# Fitting a minibinder to serine acetyltransferase

How can a small protein cover an oily surface that is bordered by charges? This site on serine acetyltransferase from Bacteroides caccae combines leucines, isoleucines and a phenylalanine with several lysines and a glycine-rich loop. Burying nonpolar groups generally favors association, while taking polar groups out of water is costly unless they find new partners.

Target sequence: MKLNIDIPLNVCGYGLRIRHLSGGGGILLNARKIGNYCSFNSGVLLGNKDDNSKKPILGERVSFGPSAKAFGDIVIEDDVFVAPGAIVTKSVSKSQIVGGIPAKLLKNK

Starting binder, 89 residues: GNAGGPVFSGGLSDEDAKDVIDALKIAIKMIKKFSKEERRMEYKEVRSIIKAFMKKIKESTEESKKRKKELKKLLKEVTELFDEAEKEQ

Modelled complex:
């Protein structure tokens, strides 16, 4: 099986973790910045919103569950967890757990 | 005033629906970069998401009718992309 992994290492901090590629989904992290110790499962997509937006900015220790996605000119702050399958379209404050489509606050850590 | 207000039950707004549709369009473009087998799996997932999200939209306002029409168009597009990826096996 051929896996597509596109990670912009020049904007990614150290300690990056990629988890569970056996799920077969690709990983495309088209972000402006990814902080240290971020974690991404298979099927995660980060990208800009259509033809006019800046890329997502991720803080430190941000974790994306399987198939979670985030798009647009948004900031996902430190210690956020994005639940499996969530689609994030708005900025997320630090230490929040978000989920659903569109992603909404589930819990503050 | 509720310009872009609730288009369905569950607290979802017209802005929420627009944002999800825009996100799905972006995801479809990005999936084109995947290998054929991965594209098939990912387009199947996107198709399922669109179908489920369409069920959340009541056609009670002109805004909600517009969003559901957009989702139907997107569903047709992703179904064609899925079929193309499947035929190449």
């Amino acid at each position: 099986m051929k896996l597509n992994i596109d990670i912009p290492l020049n904007v990614c901090g150290y300690g990056l973790r990629i988890r569970h590629l056996s799920g077969g989904g690709g990983i495309l992290l088209n972000a402006r910045k990814i902080g240290n110790y971020c974690s991404f499962n298979s099927g995660v997509l980060l990208g800009n919103k259509d033809d006019n937006s800046k890329k997502p900015i991720l803080g430190e220790r941000v974790s994306f569950g399987p198939s979670a996605k985030a798009f647009g000119d948004i900031v996902i702050e430190d210690d956020v967890f994005v639940a499996p399958g969530a689609i994030v379209t708005k900025s997320v404050s630090k230490s929040q757990i978000v989920g659903g489509i569109p992603a909404k606050l589930l819990k503050n850590k | 005033g509720n310009a872009g207000g609730p288009v369905f039950s569950g607290g979802l707004s017209d802005e929420d629906a627009k944002d999800v549709i825009d996100a799905l369009k972006i995801a479809i473009k990005m999936i084109k970069k995947f290998s054929k087998e991965e594209r098939r799996m990912e387009y199947k997932e996107v198709r399922s998401i669109i179908k489920a999200f369409m069920k959340k939209i009541k056609e009670s306002t002109e805004e909600s009718k517009k969003r559901k029409k957009e989702l139907k168009k997107l569903l047709k597009e992703v179904t064609e992309l899925f079929d193309e990826a499947e035929k190449e096996q």

The binder meets the site with two helices and nearby loops. All structures and changes in binding described here are computed predictions, unconfirmed by experiment. Every swap is in the binder, and each mutant is built on and compared with the running best, initially the starting design.

## 1. Glu15Trp/Glu45Met

In the first helix, binder Glu15 grazes target Lys90; in the second, Glu45 hydrogen-bonds to target Ser67. What happens when both acids become hydrophobic?

Result: The modelled interface deteriorates. Trp15 finds no steady partner, and Met45 only brushes target Ser67. Losing the hydrogen bond may contribute, though either swap could be responsible.

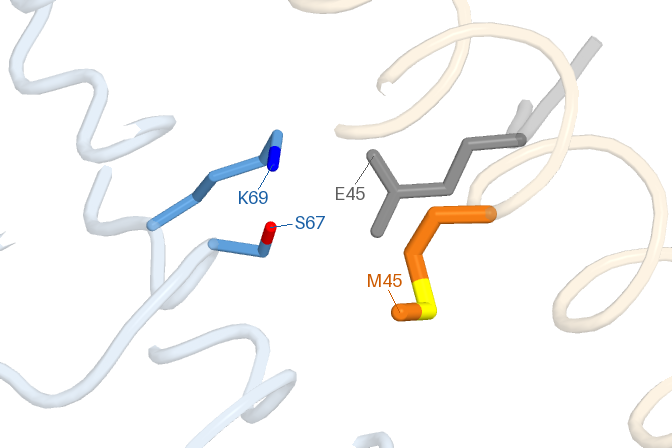
Glu45Met beside target Ser67 and Lys69, with the old side chain gray, the new one orange and target residues blue. Only one of the repeated predictions is pictured each time, with dashes for its possible hydrogen bonds; the text follows the consensus of the predictions, so the two can differ.

## 2. Phe34Lys

Binder Phe34, in the loop between the helices, rests against target Asn4, Gly26, Leu28 and Leu45. Can a long, positively charged side chain stand in for the ring?

Result: The swap is predicted to be very harmful. No reliable binding pose emerges, plausibly because a charged amine is a poor partner for the target's leucines.

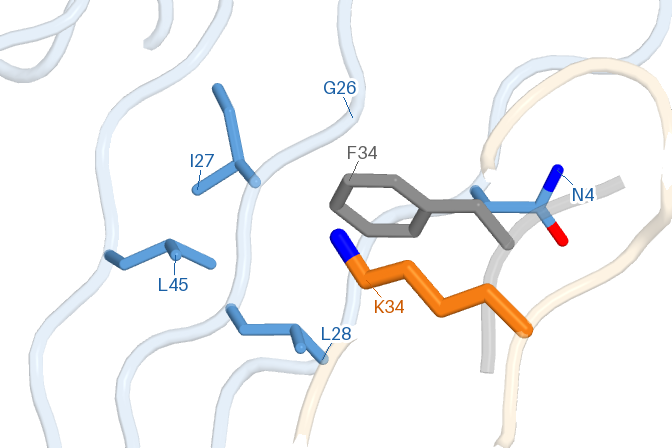
Phe34Lys with target Asn4, Gly26, Leu28 and Leu45.

## 3. Met30Glu

Binder Met30 reaches from the first helix to target Leu28 and Leu45. How does an acid of similar length fare?

Result: It is computed to be strongly unfavorable, and the binder's placement becomes uncertain. A carboxylate here would probably shed water with no compensating charge among the leucines.

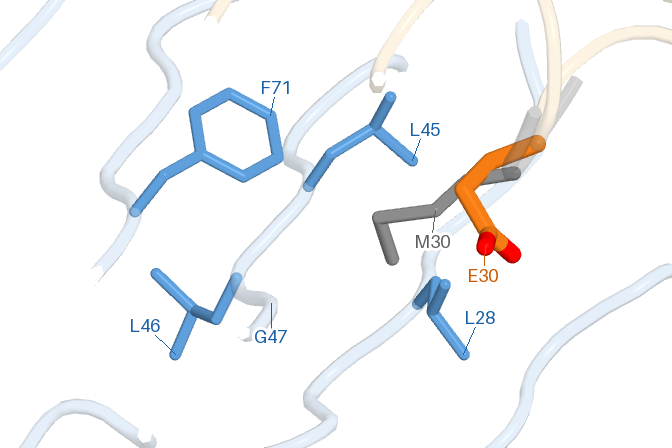
Met30Glu with target Leu28, Leu45, Gly47 and Phe71.

## 4. Asp19Asn/Lys33Glu

On the first helix, binder Asp19 forms a salt bridge with target Lys49 and touches Thr89, while binder Lys33 lies against target Leu28. What follows from neutralizing the first charge and reversing the second?

Result: The mutant is far inferior by the score and has no dependable pose. Asparagine cannot form the salt bridge, and glutamate offers less hydrocarbon than lysine. Either loss could matter.

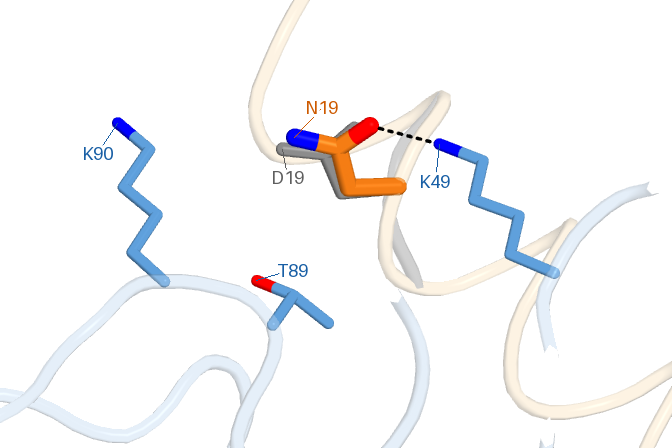
Asp19Asn with target Lys49, Thr89 and Lys90.

## 5. Leu12Tyr/Asp22Phe

Binder Leu12, in a loop, touches target Pro102. In the first helix, Asp22 lies against target Lys49 but also near the like charge of target Asp50. Do aromatic rings suit these positions?

Result: Together they are predicted to weaken binding greatly. The model settles on no trustworthy arrangement, so no contacts show which ring is at fault.

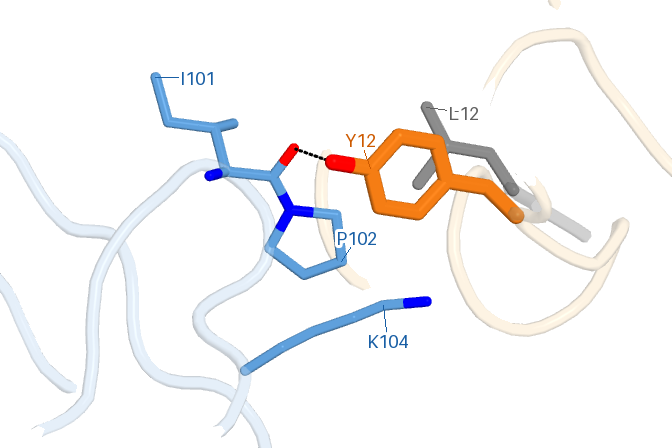
Leu12Tyr with target Ile101, Pro102 and Lys104.

## 6. Glu15Tyr/Met30Val

Binder Glu15 skims target Lys90, and binder Met30 covers target Leu28 and Leu45. What if the acid becomes aromatic while the methionine becomes short and branched?

Result: The modelled interface deteriorates sharply, leaving the pose in doubt. A charge is removed and a nonpolar side chain shortened at once, so this mutant alone cannot assign the cause.

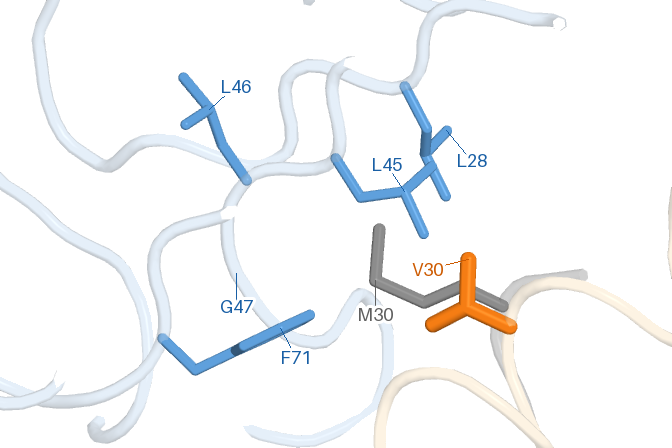
Met30Val with target Leu28, Leu45, Gly47 and Phe71.

## 7. Val7Glu

Binder Val7 sits in the N-terminal loop, with no lasting target contact. Does an acid there make any difference?

Result: The swap is predicted to be helpful, and this mutant becomes the running best. Glu7 has no steady partner either, so direct contacts do not explain the gain. Distant attraction to the target's lysines is one possibility.

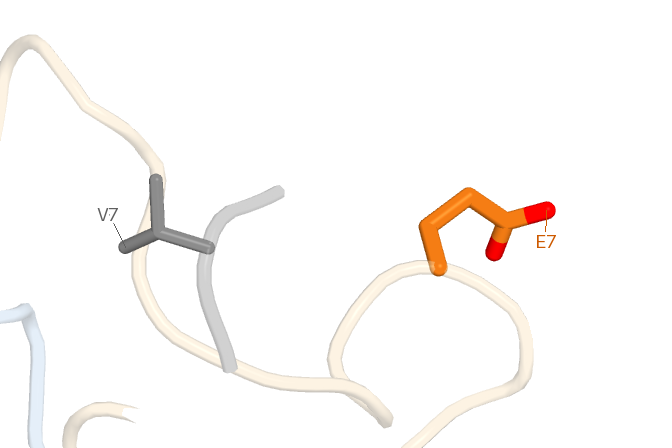
Val7Glu, with the old binder laid onto the new pose and no target residue close enough to draw.

## 8. Ala23Val/Ile31Trp

In the first helix, binder Ala23 sits against target Phe71, and binder Ile31 just reaches target Leu45. What does enlarging both do?

Result: The pair is computed to be highly unfavorable. Val23 adds target Ile87, and Trp31 spreads over target Gly26, Gly43 and Leu45. However, binder Phe34 loses target Leu45, and binder Glu38 loses target Leu3. The added bulk may displace existing packing, so new contacts need not mean a better fit.

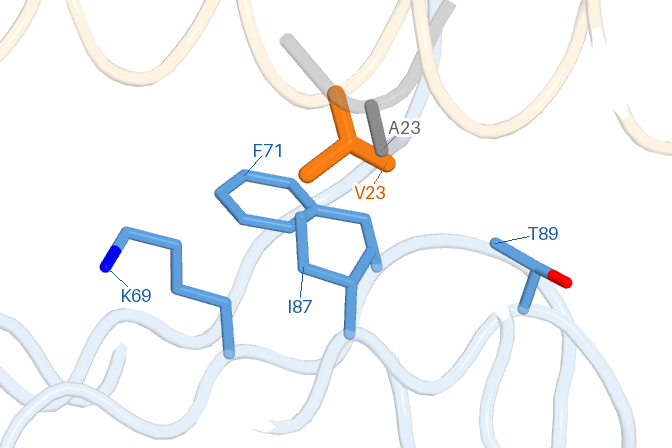
Ala23Val with target Lys69, Phe71, Ile87 and Thr89.

## 9. Ala27Ile/Met30Leu

In the running best, binder Ala27 lightly touches target Leu45 and Phe71. One helical turn away, Met30 spans target Leu28, Leu45, Leu46, Gly47 and Phe71. How does redistributing this nonpolar bulk play out?

Result: The change is predicted to be harmless but brings no clear gain, and it is not kept. Ile27 presses against target Leu45, Lys69 and Phe71, while Leu30 retains only target Leu28. One residue may be covering what the other vacates.

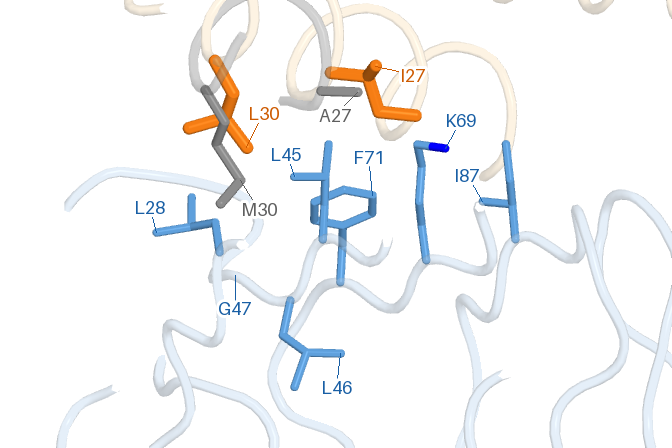
Ala27Ile/Met30Leu with target Leu28, Leu45, Lys69 and Phe71.

## 10. Phe34Met

Binder Phe34 still lies across target Asn4, Gly26, Leu28 and Leu45. Is a flexible nonpolar chain equivalent to its ring?

Result: Methionine is inferior by the score, though less so than lysine was. It keeps target Gly26 and Leu28 but gives up Asn4 and Leu45. This position seems to reward a broad shape as well as hydrophobicity.

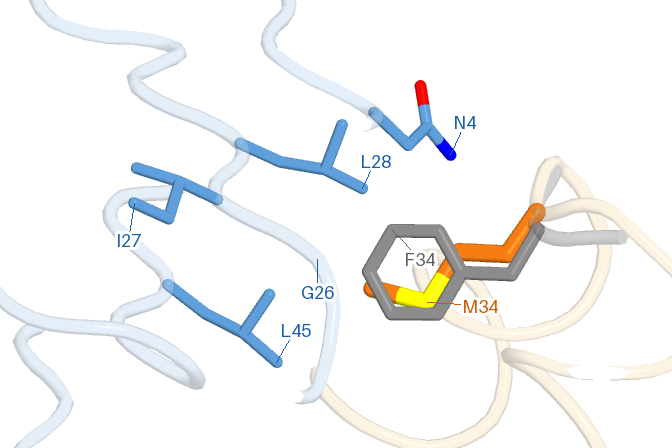
Phe34Met with target Asn4, Gly26, Leu28 and Leu45.

## 11. Glu15Arg/Phe53Tyr

Binder Glu15 now forms a salt bridge with target Lys90, and Phe53, in the second helix, leans on target Ile101. What comes of reversing the charge and adding a hydroxyl to the ring?

Result: Binding is predicted to weaken substantially. Tyr53 still meets target Ile101, but Arg15 has no stable partner. Repulsion from the lysine is plausible, although a cost from the hydroxyl cannot be excluded.

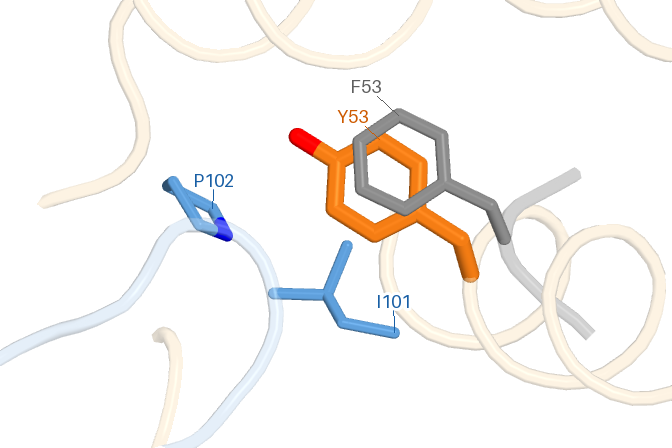
Phe53Tyr with target Ile101 and Pro102.

## 12. Asp22Leu/Leu24Tyr

In the first helix, binder Asp22 now makes a salt bridge with target Lys49, and binder Leu24 grazes target Ile87. How does the site respond to leucine and tyrosine here?

Result: The modelled interface deteriorates markedly. Leu22 touches target Lys49 without pairing charges, and Tyr24 settles on target Ile87. Elsewhere, binder Glu15 loses its salt bridge and binder Ile49 leaves target Ile101. The missing acid, the larger ring or both may be shifting the binder.

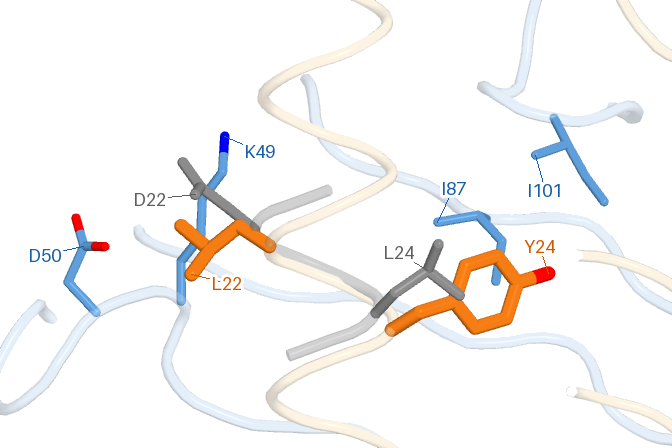
Asp22Leu/Leu24Tyr with target Lys49, Asp50, Ile87 and Ile101.

## 13. Met41Val/Ile49Asp

On the second helix, binder Met41 lies over target Gly23 and Gly24, and binder Ile49 contacts target Ile101. What happens when the first shrinks and the second becomes an acid?

Result: The pair is computed to be favorable, and both swaps join the running best. Val41 just brushes target Gly25, while Asp49 remains against target Ile101. Binder Ile31 and Glu38 gain packing on target Leu45 and Gly25, respectively, although binder Glu15 loses its salt bridge. A smaller residue may let the helix settle against the glycine loop, but neither swap is tested alone.

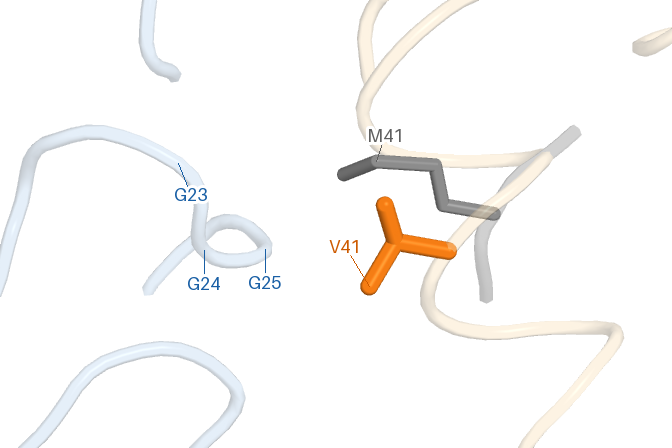
Met41Val with target Gly23, Gly24 and Gly25.

## 14. Val20Phe

Binder Val20, in the first helix, nestles against target Ile101 and Pro102. How does a larger hydrophobic group fare there?

Result: It is predicted to be severely harmful, and no credible pose is found. Both side chains are nonpolar, so size or shape is the likely problem: the ring may not fit where valine does.

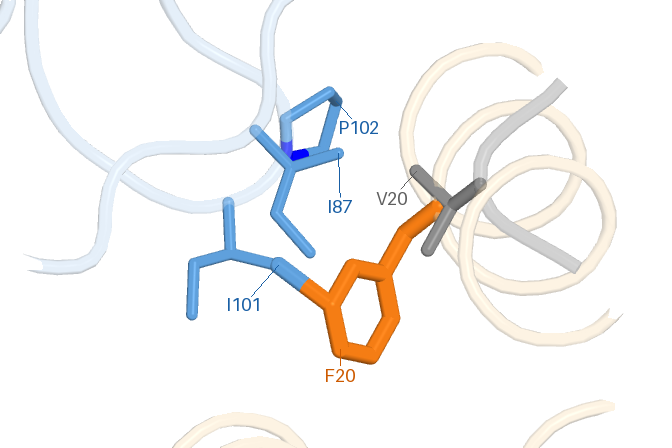
Val20Phe with target Ile87, Ile101 and Pro102.

## 15. Lys29Arg/Glu42Asp

Binder Lys29, in the first helix, has no steady target partner. In the second, Glu42 hydrogen-bonds to the backbone of target Gly25 and touches Gly25 and Gly43. Do swaps that preserve charge matter?

Result: The modelled interface improves, and both are carried forward in the running best. Arg29 stays unengaged, while Asp42 touches target Gly25 and bonds to the backbone of Gly26. Binder Asp49 gains a salt bridge with target Lys69 and packing on Ile87, though binder Glu38 loses some contacts. The shorter acid may seat the helix better, but a contribution from Arg29 remains possible.

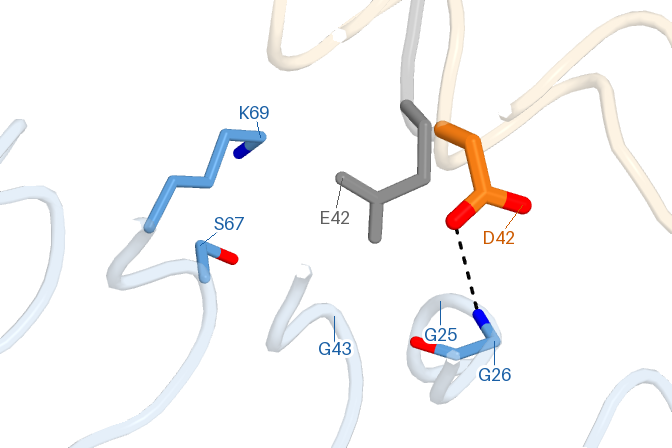
Glu42Asp with target Gly25, Gly26, Gly43 and Lys69.

## 16. Met30Val

Binder Met30 currently covers target Leu28, Leu45, Gly47 and Phe71. What does valine do without an accompanying swap?

Result: It is essentially level by the score and is not adopted. Val30 keeps the target's Leu28 and Leu45, suggesting that nonpolar character matters more than length here. This casts suspicion on Glu15Tyr in mutant 6, although the binder has changed since then.

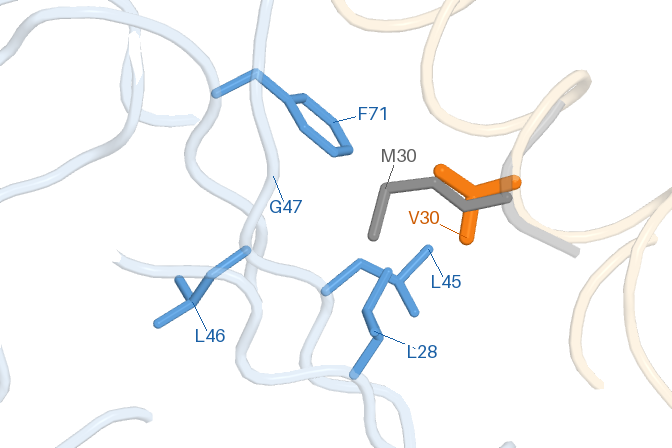
Met30Val with target Leu28, Leu45, Gly47 and Phe71.

## 17. Phe34Glu

The ring of binder Phe34 continues to cover target Asn4, Gly26, Leu28 and Leu45. How does a negative charge fare in its place?

Result: The swap is computed to be very unfavorable. Glu34 makes no lasting contact, and the salt bridge from binder Asp49 to target Lys69 disappears too. With both charges costly and methionine falling short, the ring probably helps position the whole binder.

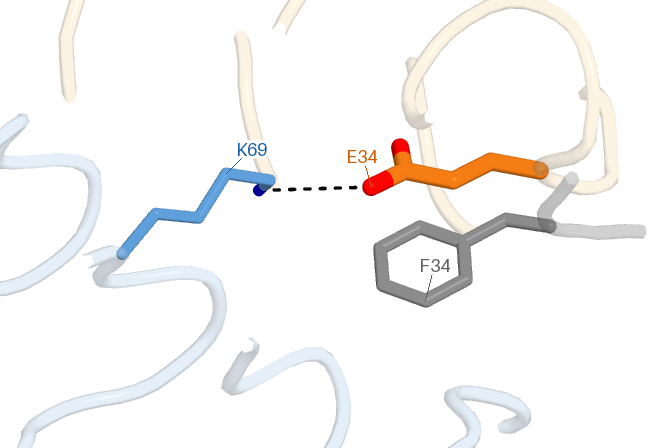
Phe34Glu, with the old binder laid onto the new pose and target Lys69 drawn.

## 18. Ala23Arg/Arg39Ser

Binder Ala23 faces target Phe71, while Arg39, in the second helix, skims target Asn4. What if one position gains an arginine and the other loses one?

Result: The mutant is predicted to weaken binding drastically and lacks a convincing pose. Crowding at position 23 would fit both this and the earlier valine mutant, but each carries a second swap.

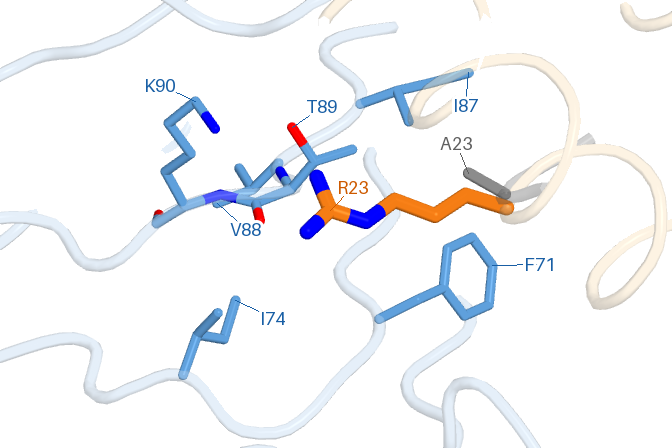
Ala23Arg, with the mutant laid onto the earlier design's pose near target Phe71, Ile87 and Thr89.

## 19. Asp19Phe/Ile31Val

Binder Asp19 pairs with target Lys49 and touches Thr89, and binder Ile31 rests on target Leu45. What is the effect of a ring at the first position and a smaller branch at the second?

Result: The pair is predicted to be harmful and is dropped. Phe19 lies against target Lys49, Thr89 and Lys90 but cannot form a salt bridge, and Val31 scarcely reaches target Leu45. Either loss may outweigh the ring's packing.

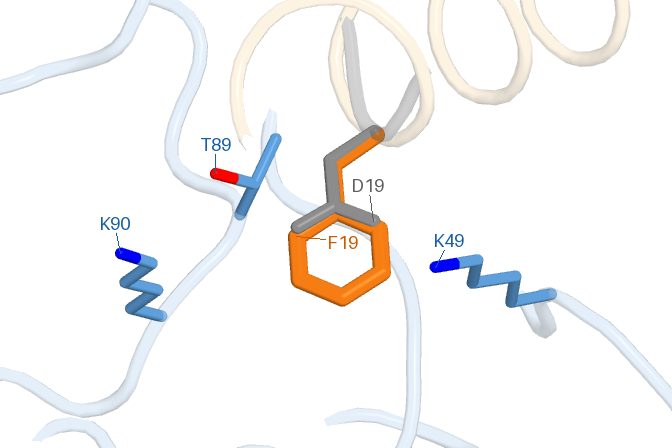
Asp19Phe with target Lys49, Thr89 and Lys90.

## What this target asks of a binder

The best design overall is mutant 15, carrying Val7Glu/Lys29Arg/Met41Val/Glu42Asp/Ile49Asp. It is far superior to the start by the score, and its interface is predicted with confidence.

Final binder: GNAGGPEFSGGLSDEDAKDVIDALKIAIRMIKKFSKEERRVDYKEVRSDIKAFMKKIKESTEESKKRKKELKKLLKEVTELFDEAEKEQ

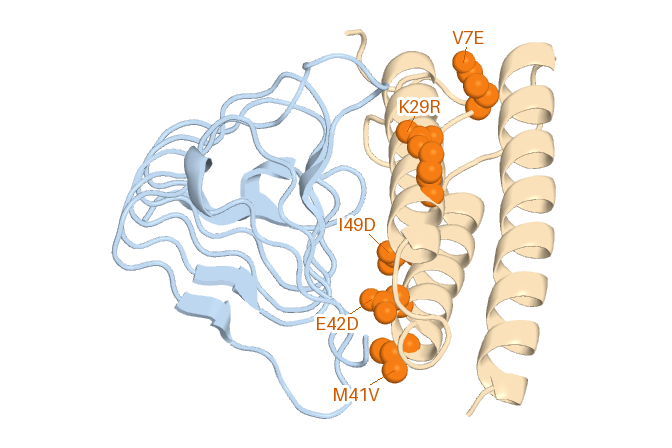
The final complex, with the target pale blue, the binder pale orange and side chains that differ from the start as orange spheres.

The predictions favor a closely fitted nonpolar center. Over target Leu28 and Leu45, binder position 34 does best with phenylalanine, while position 30 accepts methionine, valine or, alongside Ile27, leucine. Against target Ile101 and Pro102, binder position 20 prefers valine to phenylalanine. Binder Ala23, Ile26, Ile31 and Phe53 complete the packing on target Phe71, Leu45 and Ile101, though none is varied alone.

Around that center, the favored design pairs acids with lysines: binder Asp16 with target Lys104, Asp19 with Lys49, and Asp49 with Lys69. At the target's glycine loop, it uses the binder's compact Val41 and short, backbone-bonding Asp42. Binder Glu7 helps without a steady contact.

The predictions argue most clearly against charge at binder positions 30 and 34 and a bulky ring at 20. More tentatively, since the evidence comes from paired swaps, they discourage enlarging Ala23 or removing the acids at 15, 19 and 22.